The target is a bacterial putative repeat protein of the TIGR04076 family.

Target sequence: MGAQKARDLIVAVVAVKGRCPVYREGDSFTIAAGFKLLARQPLCLHALAVILPYYVALSRGVSPVALGLARAGDAAYLQCPDPCDLTGGGTVVFRVEPLR

Starting nanobody: EVQLVESGGGLVKPGGSLRLSCAASGFTFSDYDMAWFRQAPGKEREFVSAIWYDGVTANADSVKGRFTISRDNAKNSLYLQMNSLRAEDTAVYYCAASRESLASNEVEYWGQGTLVTVSS

Predicted complex (target, then binder):
Amino acid sequence: MGAQKARDLIVAVVAVKGRCPVYREGDSFTIAAGFKLLARQPLCLHALAVILPYYVALSRGVSPVALGLARAGDAAYLQCPDPCDLTGGGTVVFRVEPLR
Amino acid sequence: EVQLVESGGGLVKPGGSLRLSCAASGFTFSDYDMAWFRQAPGKEREFVSAIWYDGVTANADSVKGRFTISRDNAKNSLYLQMNSLRAEDTAVYYCAASRESLASNEVEYWGQGTLVTVSS
């Protein structure tokens, strides 16, 4: 699991459109040591699917800008896959950044 | 020594407005994520609003559209503009600072609080 040192990532909910049954703005959880998911509330499995492709790179210092997940800085932005206008659920935007 | 000092609390009628301030010292303010939490009598402390070091914000559902968080890095100050106040907004409001997580159990620094009372 990686020859490089992994940084912990904080995943925070920064926007919710519609009515998400799982997340509210201000919720957060941690991806520790580059592979451990630490959460104190339920997590949406569909939302995890959009985070999983990127957490390895982000924890090893790959720029969110280089990944196409930000315009600038060290925080990446990812949207859950729920198109809430068509599903009646909630569209959630996550901010993912390394612990400083 | 790190200090977070809230001010601007008081008594206000329903529908009214208040602006809270939090003066910060003892750390590099521009590097920190900031938040407001509140605690009503007999209840647990709850999240109100957050502003990350780069200006991105988030708000609890109960305050969306009514409260606006802002920061002024030149003045080392955090603000909360509270409009359309309701009785259920009555609480002690706390300034919080962290570089890691704004989850309530992982906040690095807390202020001592300022009381907001919304009452006829």
């Amino acid at each position: 699991m990686g020859a490089q040192k992994a940084r912990d990532l904080i995943v925070a909910v920064v926007a919710v459109k519609g009515r998400c049954p799982v997340y509210r703005e201000g919720d957060s959880f941690t991806i520790a040591a580059g592979f451990k998911l630490l959460a104190r509330q339920p997590l949406c499995l569909h939302a995890l699917a959009v985070i999983l492709p990127y957490y390895v790179a982000l924890s090893r210092g790959v720029s969110p800008v280089a990944l196409g997940l930000a315009r600038a800085g060290d925080a990446a932005y990812l949207q859950c896959p729920d198109p809430c206008d068509l599903t009646g659920g909630g569209t959630v935007v996550f901010r993912v950044e390394p612990l400083r | 020594e790190v200090q977070l000092v809230e001010s601007g609390g008081g008594l206000v009628k329903p529908g009214g407005s208040l602006r809270l301030s939090c003066a910060a010292s003892g750390f590099t303010f521009s590097d920190y994520d900031m938040a407001w939490f509140r605690q009503a009598p007999g209840k647990e402390r709850e999240f109100v609003s957050a502003i990350w070091y780069d200006g991105v914000t988030a708000n609890a559902d109960s305050v969306k559209g009514r409260f606006t968080i802002s920061r002024d890095n030149a003045k080392n100050s955090l603000y909360l503009q509270m409009n359309s106040l309701r009785a259920e907004d009555t609480a002690v409001y706390y300034c919080a600072a962290s570089r890691e997580s704004l989850a309530s159990n992982e906040v690095e620094y807390w202020g001592q609080g300022t009381l907001v009372t919304v009452s006829s």

All structures and outcomes here come from computational predictions of the interface, not from measurements.

## Variant 1

Q: In the binder's CDR3, Glu100 rests against target Leu99. What does p.Glu100Asn do?

A: The variant comes out ahead in the prediction and becomes the incumbent, the design to beat. Asn100 keeps that contact and hydrogen-bonds to the backbone of target Arg100, while binder Tyr53 gains a hydrogen bond to target Glu97. A neutral amide may suit this spot better than an acid.

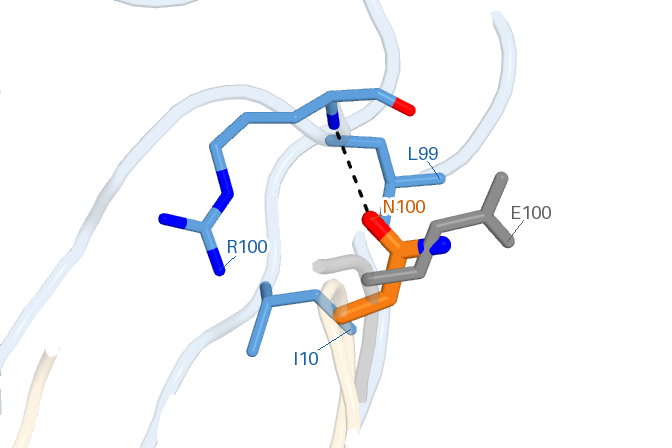
The p.Glu100Asn mutation, old side chain gray and new orange, with target Ile10, Leu99 and Arg100 in blue. Dashes in these pictures mark polar contacts in a single prediction; a bond that most other predictions lack is treated as absent in the text.

## Variant 2

Q: CDR3 Arg99 makes a backbone hydrogen bond to target Arg100. How does p.Arg99Trp fare?

A: It is a far poorer predicted binder. No reliable pose emerges, so poor accommodation of the rigid indole is only a guess.

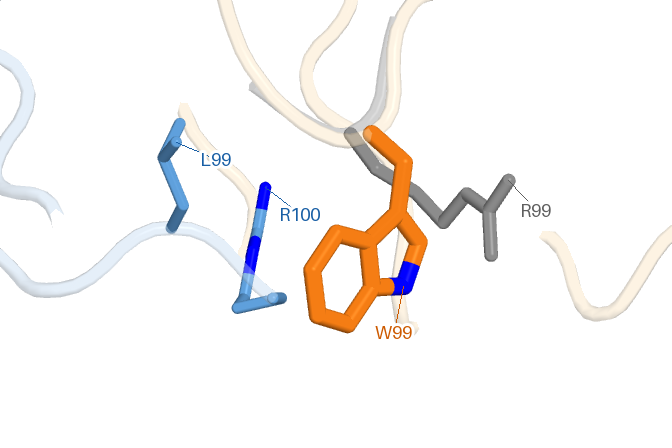
The p.Arg99Trp variant overlaid on the earlier pose, with target Leu99 and Arg100.

## Variant 3

Q: CDR2 Tyr53 hydrogen-bonds to target Glu97 and leans on target Arg100. What if p.Tyr53Arg accompanies p.Arg99Trp?

A: The pair greatly underperforms in silico and cannot be placed with confidence. Since p.Arg99Trp does that alone, the effect of Arg53 is unknown.

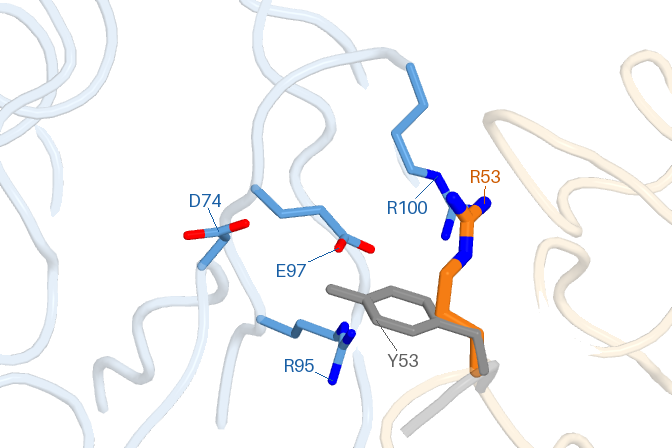
The p.Tyr53Arg mutation overlaid on the earlier pose, with target Arg95, Glu97 and Arg100.

## Variant 4

Q: Binder Asn100 touches target Leu99 and bonds to the target's Arg100 backbone. What follows from lengthening it with p.Asn100Gln?

A: Predicted affinity is about unchanged, and Asn100 stays. Glutamine keeps the packing but loses the hydrogen bond, suggesting that this bond matters less than having a neutral, polar side chain.

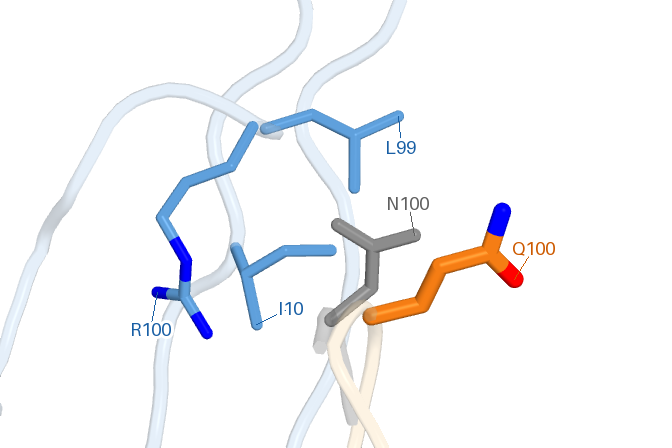
The p.Asn100Gln mutation beside target Ile10, Leu99 and Arg100.

## Variant 5

Q: CDR2 Ala58 sits against Val14 on a target strand. What happens with p.Ala58Phe?

A: The modelled interaction gets much weaker, with no trustworthy pose. The ring may be too large while binder Trp52 also lies against that valine.

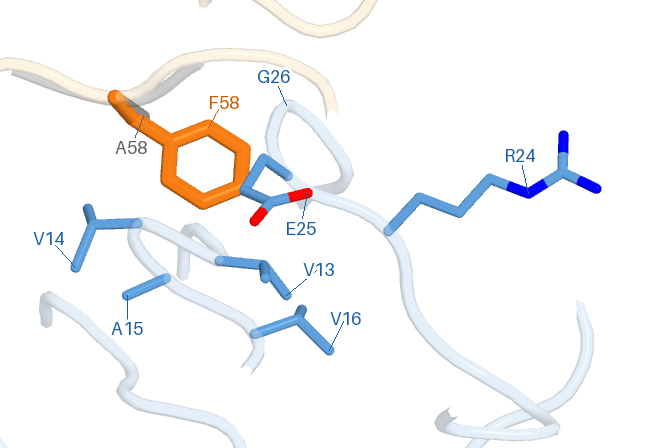
The p.Ala58Phe variant overlaid on the earlier pose, with target Val14, Glu25 and Gly26.

## Variant 6

Q: CDR1 Asp33 forms a salt bridge with target Arg100 and lies near target Glu97. How does p.Asp33Asn compare?

A: It outperforms the incumbent in silico by a wide margin and replaces it. Asn33 only grazes target Arg100, and binder Tyr53 now packs against target Glu97. Relieving repulsion between two acids probably outweighs the lost salt bridge.

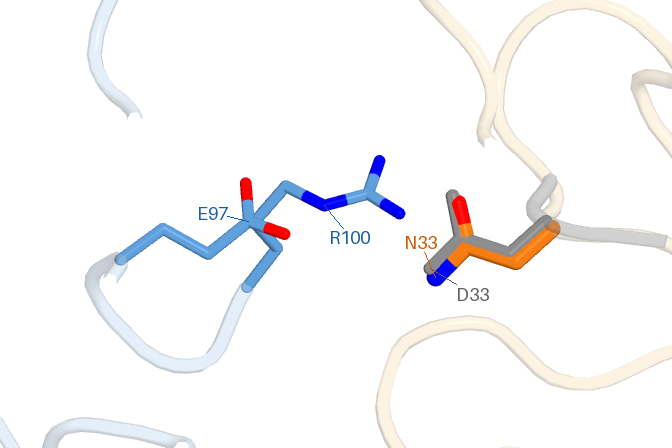
The p.Asp33Asn mutation beside target Glu97 and Arg100.

## Variant 7

Q: CDR2 Asn59 just brushes target Glu25, while binder Asn100 contacts target Leu99 and Arg100. What do p.Asn59Leu and p.Asn100Glu do together?

A: Predicted affinity is lower, so neither is kept. Both new residues make the same contacts as the old ones, leaving the drop unexplained. A cost for charge at binder position 100 would fit variant 1, but Leu59 may contribute.

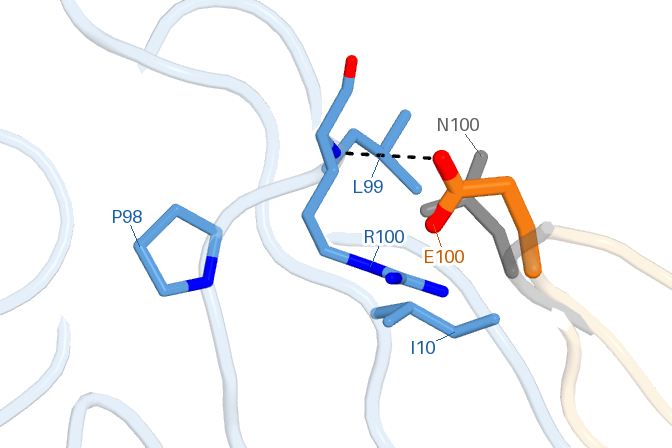
The p.Asn100Glu mutation beside target Ile10, Leu99 and Arg100.

## Variant 8

Q: CDR2 Trp52 lies against target strand residues Val14 and Arg95. What is the effect of p.Trp52Glu?

A: It comes out far behind in the prediction, without a dependable pose. Glutamate could in principle pair with the arginine, but presumably cannot replace the indole's broad packing surface.

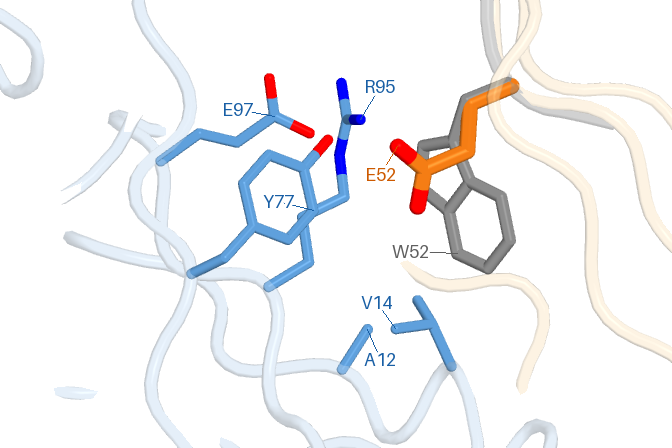
The p.Trp52Glu variant overlaid on the earlier pose, with target Val14, Arg95 and Glu97.

## Variant 9

Q: CDR1 Asp31 makes a backbone hydrogen bond to target Arg100, which binder Tyr53 also touches. What about p.Asp31Trp with p.Tyr53Trp?

A: This is a much poorer predicted binder, and its placement is uncertain. Two indoles may crowd the target's Arg100, though neither mutation can be blamed individually.

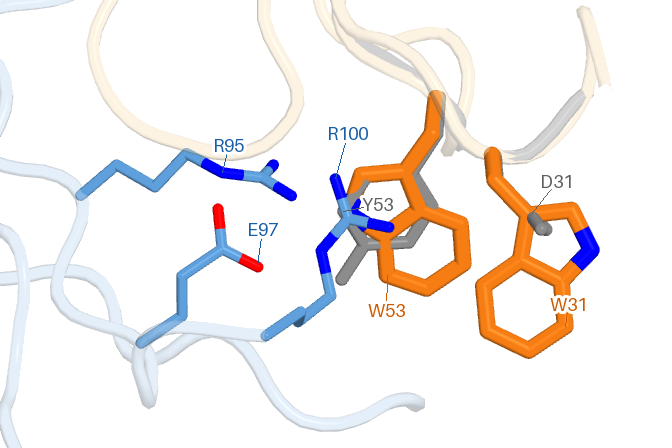
The p.Asp31Trp and p.Tyr53Trp mutations overlaid on the earlier pose, with target Arg95, Glu97 and Arg100.

## Variant 10

Q: Binder Trp52 and Ala58 both touch target Val14. How does p.Trp52Phe combine with p.Ala58Phe?

A: The pair underperforms in silico. Phe52 retains target Val14 and Arg95, and Phe58 reaches target Val14, Glu25 and Gly26. However, framework Phe47 loses target Gly26, and framework Lys64 loses its hydrogen bond to the target's Val16 backbone. The smaller ring at 52 may make room for Phe58, whose contacts seem to displace existing ones.

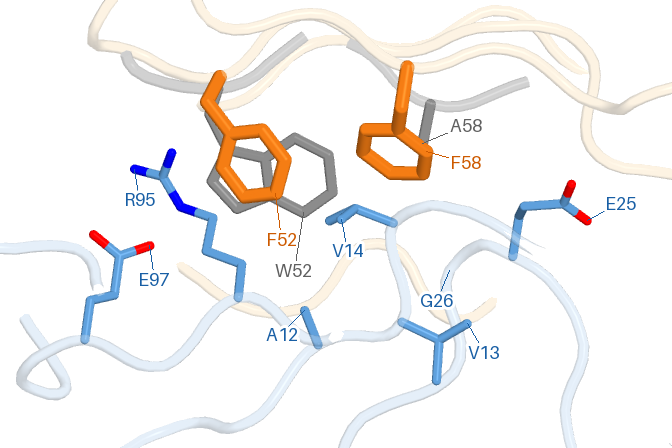
The p.Trp52Phe and p.Ala58Phe mutations with target Val14, Glu25, Gly26 and Arg95.

## Variant 11

Q: Binder Asn100 places a polar group beside the target's hydrophobic Leu99. What does p.Asn100Val bring?

A: Predicted affinity is much lower. Valine touches target Ile10 as well as Leu99, but binder positions 99 and 100 both lose their hydrogen bonds to target Arg100. Its branched, nonpolar side chain may shift the loop.

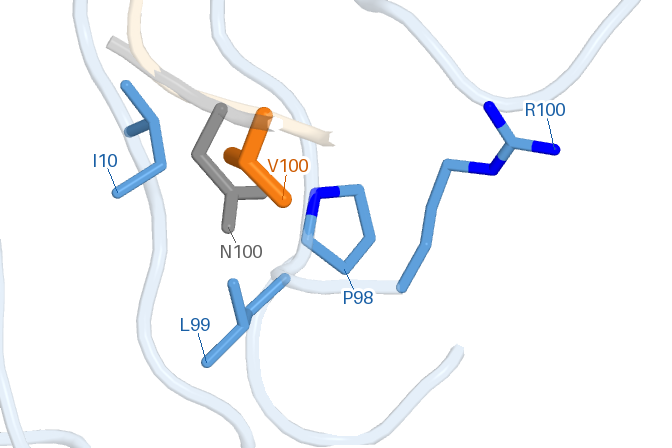
The p.Asn100Val mutation beside target Ile10, Leu99 and Arg100.

## Variant 12

Q: Binder Trp52 contacts target Val14 and Arg95, whereas CDR3 Val107 has no consistent target partner. How do p.Trp52Tyr and p.Val107Ile fare?

A: The modelled interaction gets weaker. Tyr52 keeps both partners, Ile107 still has none, and some contacts appear elsewhere, so the contacts offer no explanation. The smaller ring is a plausible cause, but is not isolated here.

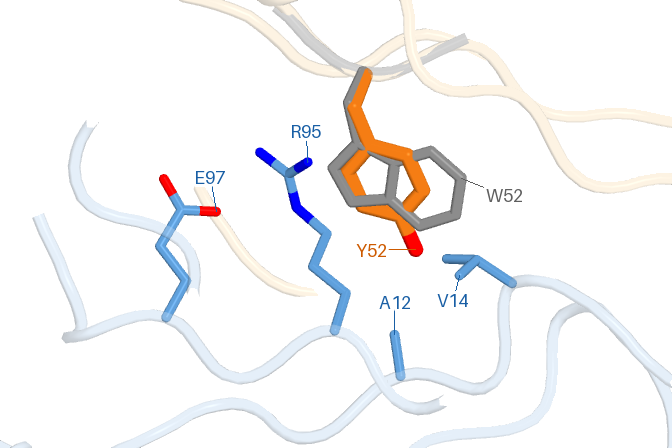
The p.Trp52Tyr mutation beside target Ala12, Val14 and Arg95.

## Variant 13

Q: Binder Tyr53 hydrogen-bonds to target Glu97 and packs against both it and target Arg100. What results from p.Tyr53Phe?

A: The variant falls far behind in the prediction. Phe53 still meets target Arg100 but loses both interactions with Glu97. Only a hydroxyl is removed, so its hydrogen bond probably anchors this ring.

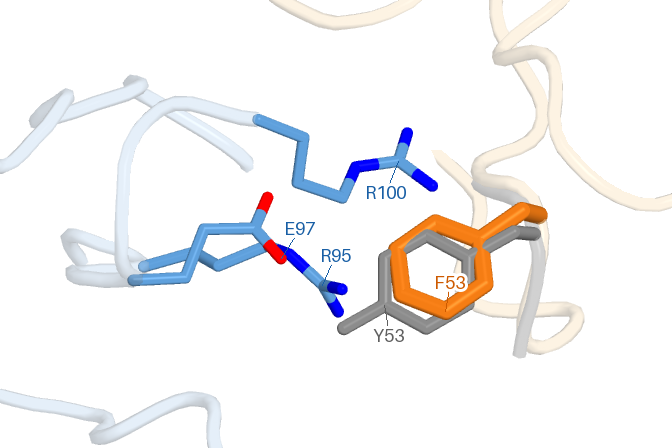
The p.Tyr53Phe mutation beside target Arg95, Glu97 and Arg100.

## Variant 14

Q: The incumbent still has Trp52 against target Val14 and Arg95. What does p.Trp52Phe do alone?

A: It gives a poorer predicted binder. Phe52 keeps both partners and adds target Ala12, but the larger indole likely covers this surface better. This mutation could therefore account for some or all of the drop in variant 10.

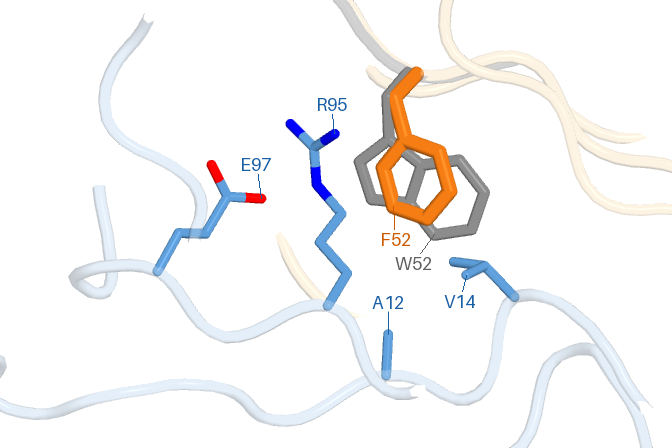
The p.Trp52Phe mutation beside target Ala12, Val14 and Arg95.

## Variant 15

Q: Binder Asn100 engages the target's Leu99 and Arg100 backbone. How does p.Asn100Tyr compare?

A: It underperforms heavily in silico. Tyrosine preserves both the packing and the hydrogen bond, so these do not explain the result. Its bulk may strain the loop.

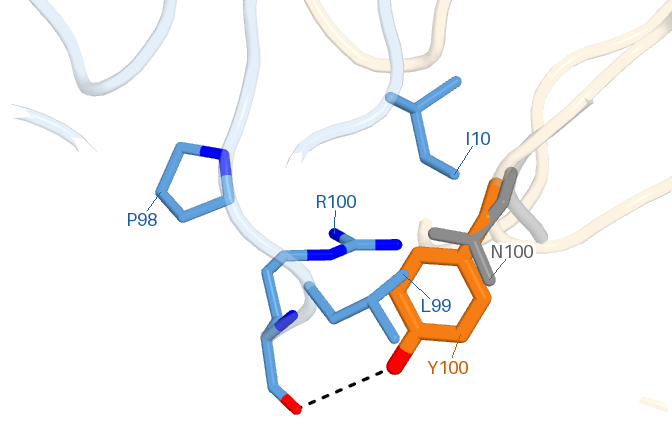
The p.Asn100Tyr mutation beside target Ile10, Leu99 and Arg100.

## Variant 16

Q: Binder Arg99 has a backbone hydrogen bond to target Arg100, with their positive charges close, and CDR3 Ala103 skims target Gly26 and Ser28. What do p.Arg99Lys and p.Ala103Asn do?

A: Predicted affinity is higher, and both are carried forward. Lys99 keeps the backbone bond and packs against target Arg100 without the close approach of charges. Asn103 hydrogen-bonds to the backbone and side chain of target Ser28, and binder Glu106 regains a salt bridge with target Arg40. Reduced repulsion and added hydrogen bonds may both help, but their shares cannot be separated.

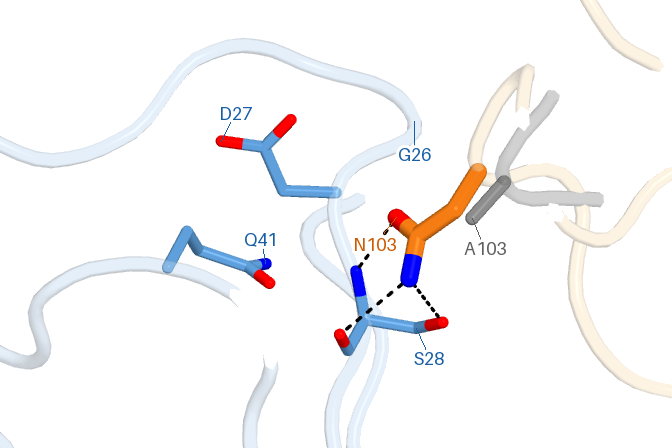
The p.Ala103Asn mutation beside target Gly26, Asp27, Ser28 and Gln41.

## The resulting design

Variant 16 is the best overall, carrying p.Asp33Asn, p.Arg99Lys, p.Glu100Asn and p.Ala103Asn. It is a far better predicted binder than the start, with a confidently modelled interface.

Final sequence: EVQLVESGGGLVKPGGSLRLSCAASGFTFSDYNMAWFRQAPGKEREFVSAIWYDGVTANADSVKGRFTISRDNAKNSLYLQMNSLRAEDTAVYYCAASKNSLNSNEVEYWGQGTLVTVSS

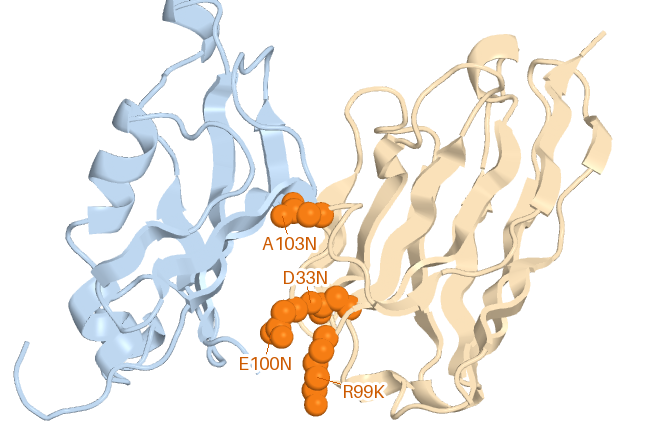
The final complex, target pale blue and binder pale orange, with side chains that differ from the start as orange spheres.

## What this target wants

The predictions favor two CDR2 aromatics on the target's strands: tryptophan at 52 over target Val14 and Arg95, and tyrosine at 53 with its hydroxyl reaching target Glu97. Near the target's Glu97 to Arg100 stretch, they favor neutral amides: asparagine at binder position 33, and asparagine or glutamine at 100. Binder Lys99 and Asn103 are favored as a pair.

Modelled salt bridges join binder Asp54, Lys64 and Glu106 to target Arg95, Glu25 and Arg40, respectively, although no variant tests them.

On the binder, the predictions argue against an acid at 33, 52 or 100, a smaller ring at 52, losing the hydroxyl at 53, phenylalanine at 58 alongside Trp52, tryptophan at 99, and valine or tyrosine at 100.